Side-chain changes in an antibody Fv directed at the LTD domain of human prelamin-A/C

The site on the LTD domain of human prelamin-A/C posed a problem of mixed chemistry. Its strands carried arginines and lysines interspersed with aliphatic and neutral polar side chains, while one loop presented adjacent glutamates. A binder had to cover nonpolar surface while accommodating charges of both signs.

Target sequence: SSFSQHARTSGRVAVEEVDEEGKFVRLRNKSNEDQSMGNWQIKRQNGDDPLLTYRFPPKFTLKAGQVVTIWAAGAGATHSPPTDLVWKAQNTWGCGNSLRTALINSTGEEVAMRKLVR

Starting Fv: VH: QVELVQSGAEVKKPGESLKISCKGSGYSFTQSGIGWVRQAPGKGLEWMGIILPEYSVVRYSPSFQGQVTISADKSISTAYLQWSSLKASDTAMYYCATDTFQVDALAYWGQGTLVTVSS VL: DIALTQPASVSGSPGQSITISCTGTSSDVEDFDFISWYQQHPGKAPKLMIYDVSDRPSGVSNRFSGSKSGNTASLTISGLQAEDEADYYCSSYLFGQNKYVFGGGTKLTVL

Predicted complex (target, then binder):
């Protein structure tokens, strides 16, 4: 069956797309202002699996209107900041029937999320 | 497997200080929030605030800002709720509860610590 | 800054279905995306029964279901049993604030 999706954004940056096969997470700055994201995190919960945490580099800015894709290592993508970041330590973002992805700022606030459920 | 174990009941006089504890196990303590909830005798549940140990951040409900201190010791997976000077109106059951990332809710609760403040 | 209103009490007979309402005062369209429900028996800690409006944690009976319409969330208990007699609280998770708000609670009596 297909996934239903629920998303929520409180700041400039949204979780625009989550790959169902665990290859990537894609974020978009949907505002007209740049967003400094140094040491922000993406947290991923797949059902009851252990929580996955990706941390942005200390100095990373997502420019207004732009997209960044965070690839799992096993996806075969090339690390090419600022558009493509490869998470070398993690082979897959994972799969399953309940995939919750959240963007967490440097003070621990959940500022965006996307949940896929089937 | 997730468990929150709180310190025992307390009987205190007004003006005394108090620090109660909540020890977590069965999950990654630093990656989850620990919230505190008050329930006065015969009354409902009141949100007090939360500590996010990973970020060393505390967020208080406006009603409790400046009234209590929430803290944690990551090395022993323990959160604390502390008063510098208790009042009779602080008499209540106090629960800790974890805000785990698996759900957008308070999924696991401690057993509660009854605090009685009377002269 | 949402306030959640619940009836003070509801009652039902064994085998019946009952519904407990939870109505918010906020004007924000998405304030009701993260509603949860808790059951509390006398002298016991609350237990999570429903999260994200309608999801059940593992181990919670399918007799408990949740829904929402507009600014009102509902907990429905079907096939009422004596052990369902308890206090029930709704709660809203305030996205982006690491903060919860509780309703005033509803005492369910099973007659």
């Amino acid at each position: 069956s297909s996934f239903s999706q629920h998303a929520r954004t409180s700041g400039r940056v949204a979780v625009e797309e989550v790959d169902e096969e665990g290859k990537f997470v894609r974020l978009r700055n949907k505002s007209n202002e740049d967003q400094s994201m140094g040491n922000w995190q993406i947290k991923r919960q797949n059902g009851d699996d252990p929580l996955l945490t990706y941390r942005f580099p200390p100095k990373f800015t997502l420019k207004a209107g732009q997209v960044v894709t965070i690839w799992a290592a096993g996806a075969g993508a090339t690390h090419s900041p600022p558009t493509d970041l490869v998470w070398k330590a993690q082979n897959t973002w994972g799969c399953g029937n309940s995939l919750r992805t959240a963007l967490i700022n440097s003070t621990g606030e959940e500022v965006a999320m996307r949940k896929l459920v089937r | 497997q997730v468990e929150l174990v709180q310190s025992g009941a307390e009987v205190k006089k007004p003006g005394e200080s108090l620090k109660i504890s909540c020890k977590g196990s069965g999950y990654s303590f630093t990656q989850s929030g620990i919230g505190w909830v008050r329930q006065a005798p015969g009354k409902g549940l009141e949100w007090m605030g939360i500590i996010l140990p990973e970020y060393s951040v505390v967020r208080y409900s406006p009603s409790f800002q400046g009234q209590v201190t929430i803290s944690a010791d990551k090395s022993i997976s323990t959160a604390y709720l502390q008063w510098s000077s208790l009042k009779a109106s602080d008499t209540a059951m106090y629960y800790c509860a974890t805000d785990t990332f698996q759900v957008d809710a308070l999924a696991y609760w401690g057993q509660g610590t009854l605090v009685t403040v009377s002269s | 800054d949402i306030a959640l209103t619940q009836p003070a009490s509801v009652s039902g007979s064994p085998g019946q279905s009952i519904t407990i309402s939870c109505t918010g005062t906020s004007s924000d369209v998405e304030d009701f995306d993260f509603i949860s429900w808790y059951q509390q028996h006398p002298g016991k800690a609350p237990k999570l029964m429903i999260y994200d409006v309608s999801d059940r944690p593992s181990g919670v009976s399918n007799r408990f279901s949740g829904s929402k319409s507009g600014n009102t969330a509902s907990l429905t208990i079907s096939g009422l049993q004596a052990e369902d007699e308890a206090d029930y609280y709704c709660s809203s998770y305030l996205f982006g604030q690491n903060k919860y708000v509780f309703g005033g609670g509803t005492k369910l009596t099973v007659l």

All structures and binding outcomes were computed, and none was tested by experiment. Binder residues carry the prefix HC (heavy chain) or LC (light chain), and residues without a prefix belong to the target. Numbering is sequential along each chain and follows no antibody scheme. Each round was built on and compared with the best design so far, called the reference, and its changes were discarded unless stated otherwise.

1. HC Gln102His + LC Asp52Trp + LC Gly96Arg replaced a glutamine resting on Gln45, an aspartate paired with Lys115, and a glycine grazing Ser10, Glu109 and Glu110. Predicted binding was greatly reduced. No reliable pose emerged, so contacts could not show which change was responsible.

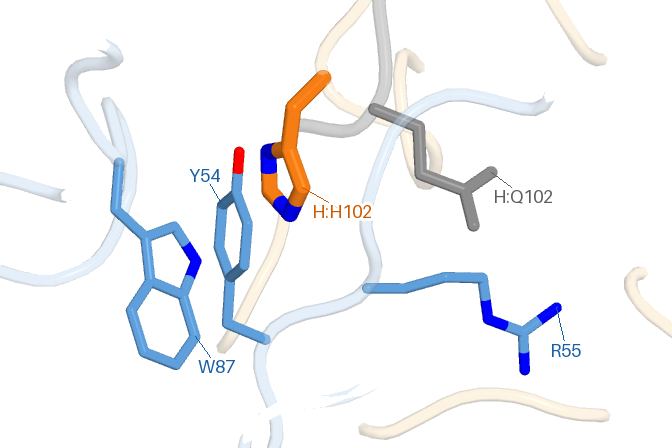
HC Gln102His with target Tyr54, Arg55 and Trp87, the earlier binder overlaid on the new pose (old side chain gray, new orange, target blue). Each close-up shows one of several predicted models, with close polar atoms joined by dashes; the description keeps to bonds found in a majority of the models.

2. In HC Gln31Ile + HC Arg59Asn + LC Asp52Trp, the original glutamine touched Leu51, while the arginine and aspartate formed salt bridges with Glu109 and Lys115, respectively. A large reduction in predicted binding followed. The isoleucine still met Leu51, the asparagine made no lasting contact, and the tryptophan lay against His6, Met113 and Lys115. The added packing may have failed to repay the loss of both charge pairs.

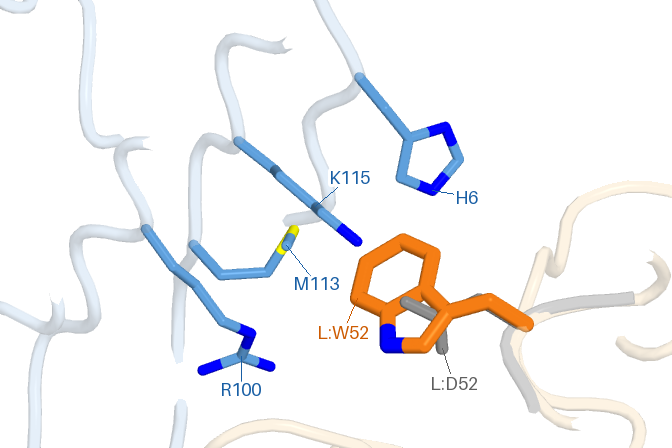
LC Asp52Trp with target His6, Arg100, Met113 and Lys115.

3. HC Gln102Leu + LC Tyr51Glu altered the CDR-H3 glutamine on Gln45 and a framework tyrosine that only brushed Lys115. Predicted binding was essentially unchanged. The leucine spread over a patch including Lys43, Leu51 and Ala102, and the glutamate paired with Arg100. HC Asp104 lost its own bridge to Arg100, so gains and losses may have cancelled.

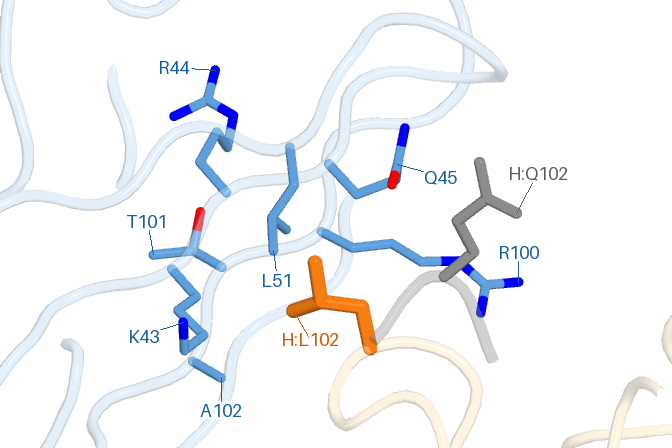
HC Gln102Leu with target Lys43, Gln45, Leu51 and Arg100, the earlier binder overlaid on the new pose.

4. This round introduced HC Tyr55Phe + HC Ala105Gly. The CDR-H2 tyrosine had hydrogen-bonded to Gln41 and lain against it, Ile104, Thr107 and Gly108, whereas the alanine had no stable contact. Predicted binding improved slightly, and both changes entered the reference. The phenylalanine gave up the hydrogen bond but kept the packing and added Ser106, while HC Glu54 gained a salt bridge to Arg55. The hydroxyl thus appeared dispensable, although either change could have supplied the benefit.

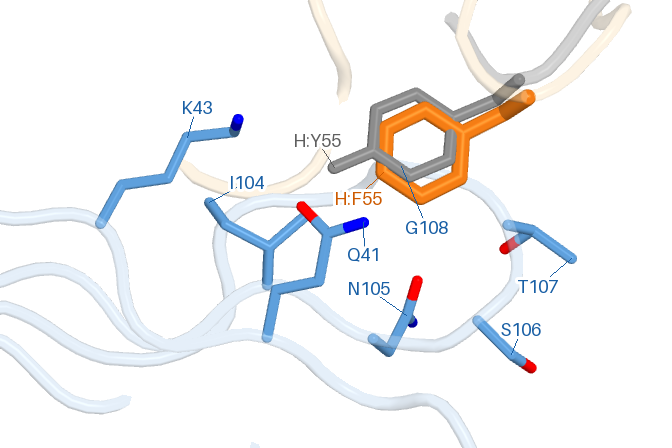
HC Tyr55Phe with target Gln41, Ile104, Ser106, Thr107 and Gly108.

5. HC Phe101Leu + LC Ile35Val exchanged a CDR-H3 ring lying on Lys43, Leu51, Ala102 and Ile104, and an isoleucine that did not engage the target. Predicted binding was improved, and the pair was carried forward. The leucine contacted Lys43, Arg44, Gln45, Leu51 and Arg100, and its backbone hydrogen-bonded to Arg100. Next to it, HC Gln102 gained hydrogen bonds to the backbone of Gln45 and Ser98. The smaller side chain plausibly let CDR-H3 settle against the strands, though the valine's share was not isolated.

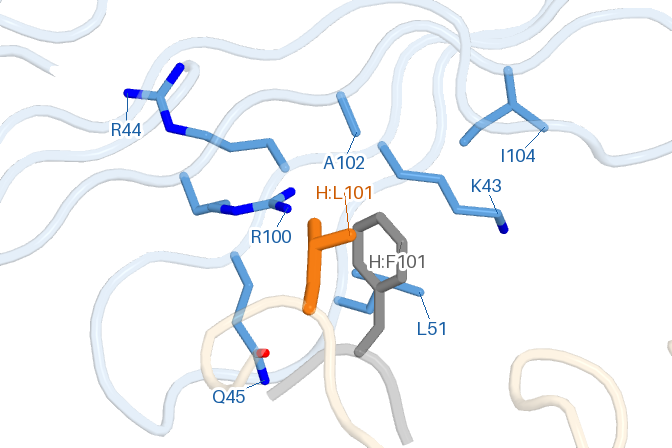
HC Phe101Leu with target Lys43, Arg44, Gln45, Leu51 and Arg100.

6. Next came HC Gln31Asp + HC Val58Thr + LC Tyr93Lys. The glutamine had touched Leu51 and hydrogen-bonded to Thr53, the valine had no regular partner, and the tyrosine had hydrogen-bonded to Glu110. These changes left predicted binding about the same. The aspartate kept only Leu51, and the lysine scarcely reached Glu110. New contacts elsewhere, including LC Phe34 on Met113, may have offset the lost bonds.

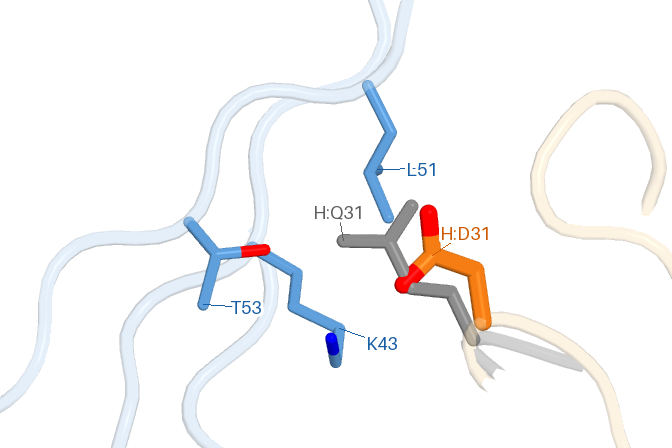
HC Gln31Asp with target Lys43, Leu51 and Thr53.

7. LC Tyr93Ile + LC Phe95Trp changed the CDR-L3 tyrosine bonded to Glu110 and a phenylalanine covering Arg8 to Ser10 and Glu110 to Met113. Predicted binding fell sharply. The complex could not be modelled with confidence. The larger indole may not have fitted the phenylalanine's niche, but the isoleucine could also have contributed.

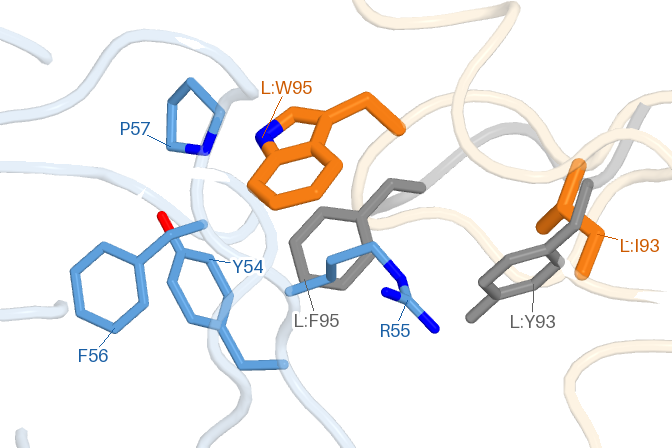
LC Tyr93Ile + LC Phe95Trp with target Tyr54, Arg55, Phe56 and Pro57, the earlier binder overlaid on the new pose.

8. HC Gln31Asp + LC Glu30Arg replaced the glutamine at Leu51 and Thr53, and a glutamate that held Arg8 through packing, a salt bridge and its own backbone. No appreciable shift in predicted binding resulted. The aspartate stayed on Leu51, and the arginine kept the packing and backbone hydrogen bond despite facing a like charge. Contacts independent of charge seemed to suffice there.

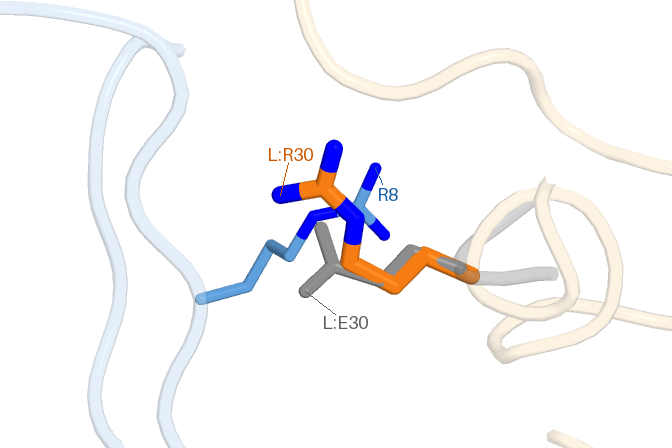
LC Glu30Arg with target Arg8.

9. HC Asp99Gly + LC Tyr93Gly removed an aspartate side chain with no persistent target contact and the tyrosine bonded to Glu110. Predicted binding was reduced. Neither glycine engaged the target, and HC Arg59 lost its hold on Glu109. Because lysine had been tolerated at LC 93, loosening of the loops was a likelier cause than the missing tyrosine hydrogen bond.

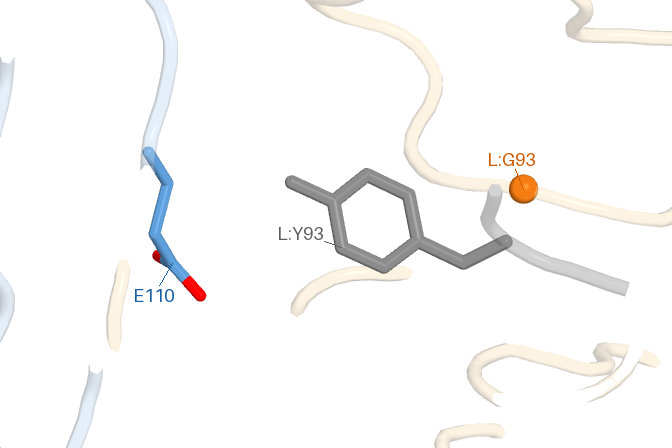
LC Tyr93Gly with target Glu110.

10. In HC Glu54Asp + HC Gln102Thr, the outgoing glutamate bonded to Gln41, Lys43 and Arg55. The glutamine touched Gly47 and hydrogen-bonded, through side chain or backbone, to Gln45, Ser98 and Lys115. Predicted binding stayed roughly level. The aspartate kept Gln41 and Arg55, while the threonine met Lys43 and Leu51 and bonded through its backbone to Arg100. This alternative arrangement apparently compensated, even though the bridge from HC Arg59 to Glu109 was also lost.

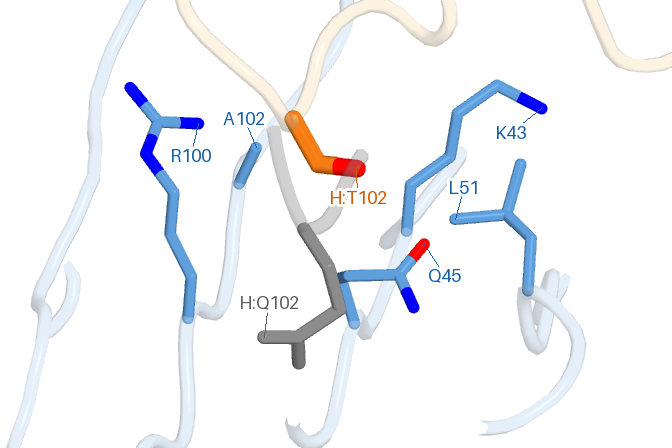
HC Gln102Thr with target Lys43, Gln45, Leu51 and Arg100, the earlier binder overlaid on the new pose.

11. HC Gln102Met + LC Gly96Val altered the same hydrogen-bonding glutamine and a glycine whose backbone bonded to that of Glu110. The combination reduced predicted binding. The methionine retained only packing against Gln45, and the valine merely skimmed Arg8 and Ser10. Losing hydrogen bonds on both chains probably mattered, and a branched residue may have disfavored the backbone shape that glycine allowed.

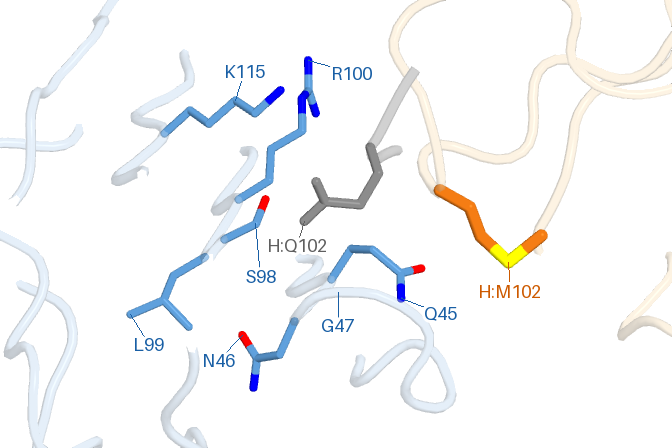
HC Gln102Met with target Gln45, Gly47, Ser98 and Lys115.

12. HC Leu101Glu + LC Asn98Tyr replaced the leucine seated among Lys43 to Gln45, Leu51 and Arg100, and an asparagine bonded to the Gly108 backbone. Predicted binding was much reduced, and no dependable pose was found. Despite its basic neighbors, a carboxylate may have been costly to bury beside Leu51, although the tyrosine's effect could not be separated.

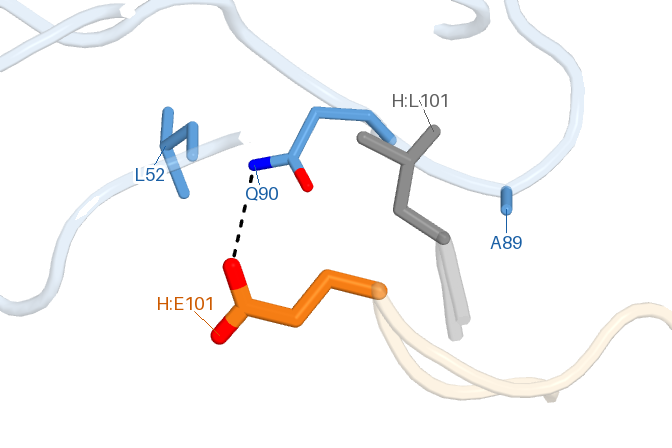
HC Leu101Glu with target Leu52, Ala89 and Gln90, the earlier binder overlaid on the new pose.

13. HC Leu52Asn + HC Thr100Ser involved a leucine resting on Gly108 and a threonine in marginal contact with Gln45. The result was a steep drop in predicted binding. The asparagine hardly reached Thr107 and Gly108, the serine made no stable contact, and HC Glu54 and HC Arg59 lost bonds to Lys43 and Thr107, respectively. The small direct losses explained little, so the original residues may have supported the shapes of their loops.

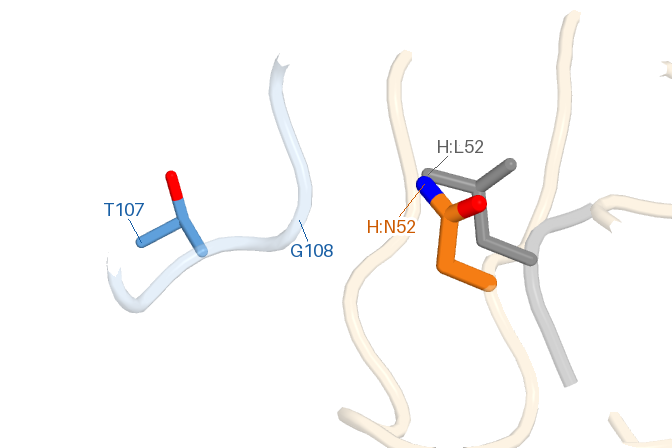
HC Leu52Asn with target Thr107 and Gly108.

14. HC Leu101Ile + LC Gly96Lys exchanged the leucine on the patch around Leu51 and the glycine bonded to the Glu110 backbone. Predicted binding was strongly reduced. Without a trustworthy pose, no new contacts could be assigned. Branching near the backbone may have hindered the isoleucine, but every replacement of LC Gly96 had also accompanied a loss.

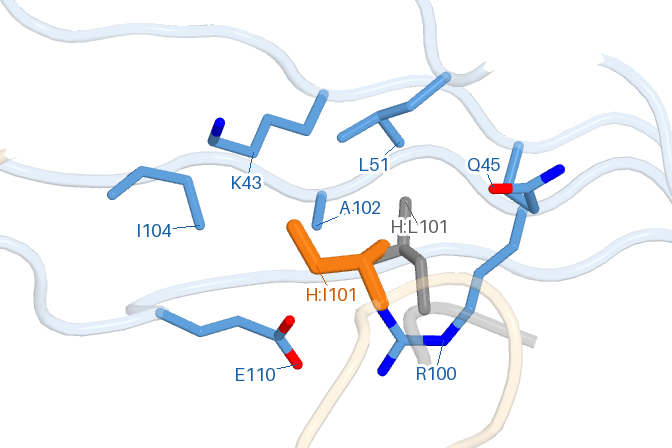
HC Leu101Ile with target Lys43, Gln45, Leu51 and Arg100.

15. HC Ser28Asn + HC Val58Thr + LC Tyr93Lys combined changes at two positions lacking stable target contacts with replacement of the tyrosine bonded to Glu110. A slight improvement in predicted binding made this the new reference. The asparagine and threonine remained unengaged, and the lysine only grazed Glu110, so the contacts did not explain the gain. Round 6 had differed only in carrying HC Gln31Asp instead of HC Ser28Asn, which suggested a small influence of CDR-H1.

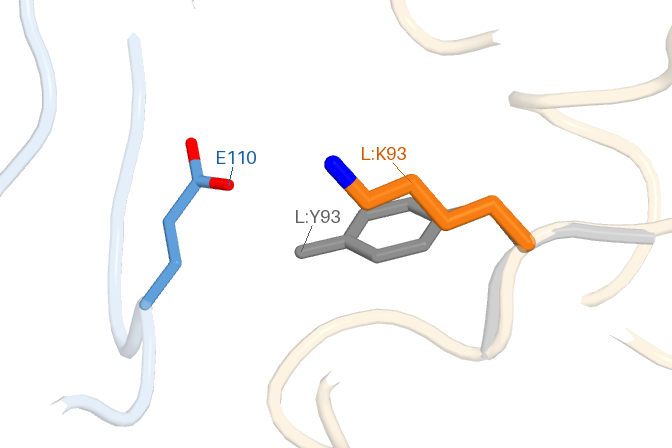
LC Tyr93Lys with target Glu110.

16. HC Gly33Asn + HC Phe55His changed a glycine with no regular partner and the ring lying on Gln41, Ile104 and Ser106 to Gly108. Predicted binding was effectively unchanged. The asparagine found no partner either, while the histidine packed on Thr107 and Gly108 and hydrogen-bonded to Gln41. That polar bond may have balanced the smaller packing surface.

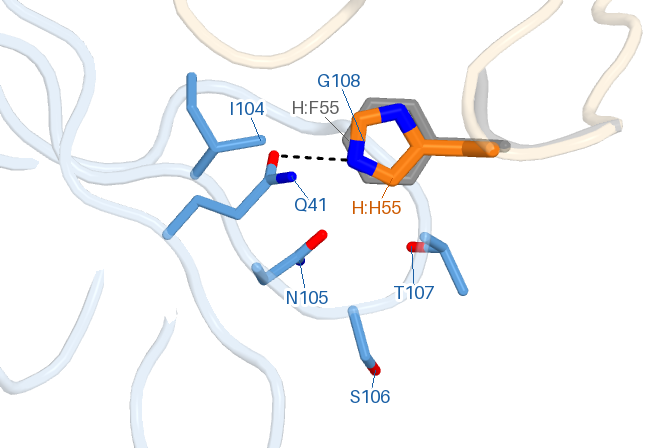
HC Phe55His with target Gln41, Ile104, Thr107 and Gly108.

17. HC Leu101Phe + HC Gln102Leu + LC Pro57Arg replaced the leucine on the patch around Leu51, the glutamine bonded to Gln45, Ser98 and Lys115, and a proline without lasting contact. Predicted binding declined. The phenylalanine returned to Lys43, Leu51, Ala102 and Ile104, the new leucine touched only Gln45, and the arginine stayed unengaged. Loss of the CDR-H3 hydrogen bonds was the likely cause, consistent with round 5.

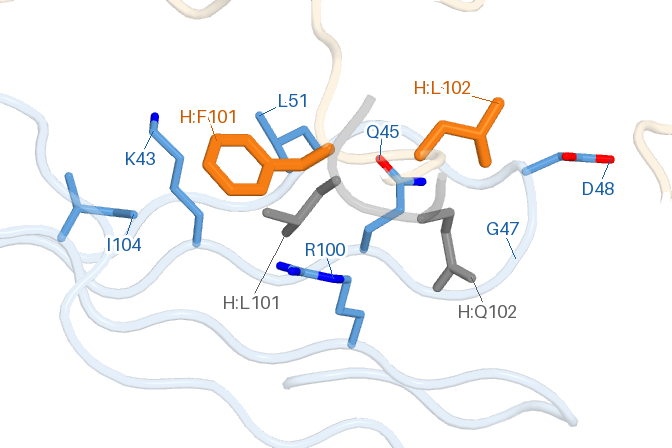
HC Leu101Phe + HC Gln102Leu with target Lys43, Gln45, Leu51 and Ile104.

The best design was that of round 15, which carried HC Ser28Asn + HC Tyr55Phe + HC Val58Thr + HC Phe101Leu + HC Ala105Gly + LC Ile35Val + LC Tyr93Lys. Its predicted binding was greatly improved over the start, and its interface was modelled with confidence.

Final Fv: VH: QVELVQSGAEVKKPGESLKISCKGSGYNFTQSGIGWVRQAPGKGLEWMGIILPEFSVTRYSPSFQGQVTISADKSISTAYLQWSSLKASDTAMYYCATDTLQVDGLAYWGQGTLVTVSS VL: DIALTQPASVSGSPGQSITISCTGTSSDVEDFDFVSWYQQHPGKAPKLMIYDVSDRPSGVSNRFSGSKSGNTASLTISGLQAEDEADYYCSSKLFGQNKYVFGGGTKLTVL

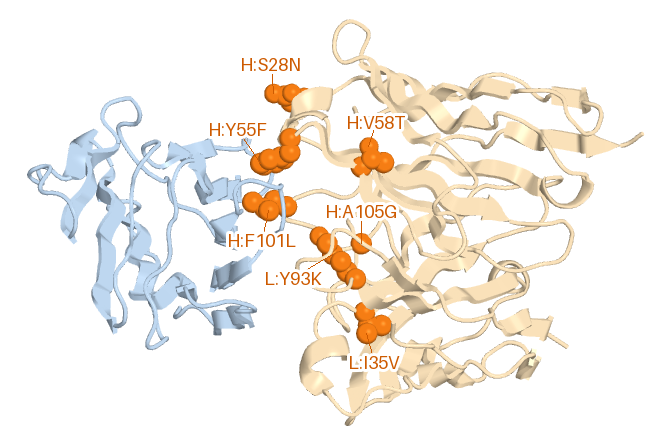
The whole final complex, with the target pale blue, the binder pale orange, and side chains that differ from the start as orange spheres.

Because changes always came in groups, preferences at single positions remained inferences. On the target's strands, the predictions favored leucine at HC 101, against Leu51 and the long side chains of Lys43 and Arg100. Beside it they favored glutamine at HC 102, bonding to the target backbone, although threonine was tolerated. At the loop around Gly108, they favored leucine at HC 52 and a ring at HC 55, where phenylalanine, histidine and tyrosine differed little. In CDR-L3, they favored phenylalanine at LC 95, between Arg8 and Met113, and glycine at LC 96.

Complementary charges surrounded this packing: HC Glu54 met Lys43 and Arg55, HC Arg59 met Glu109, HC Asp104 met Arg100, LC Asp33 met Arg8, and LC Asp52 met Lys115. Not every salt bridge appeared necessary, since charge reversal at LC 30 was tolerated. The predictions argued against tryptophan at LC 52 or LC 95, larger residues at LC 96, glutamate or isoleucine at HC 101, and paired glycines at HC 99 and LC 93. They also disfavored HC Leu52Asn + HC Thr100Ser, and giving up the CDR-H3 hydrogen bonds without new contacts to replace them.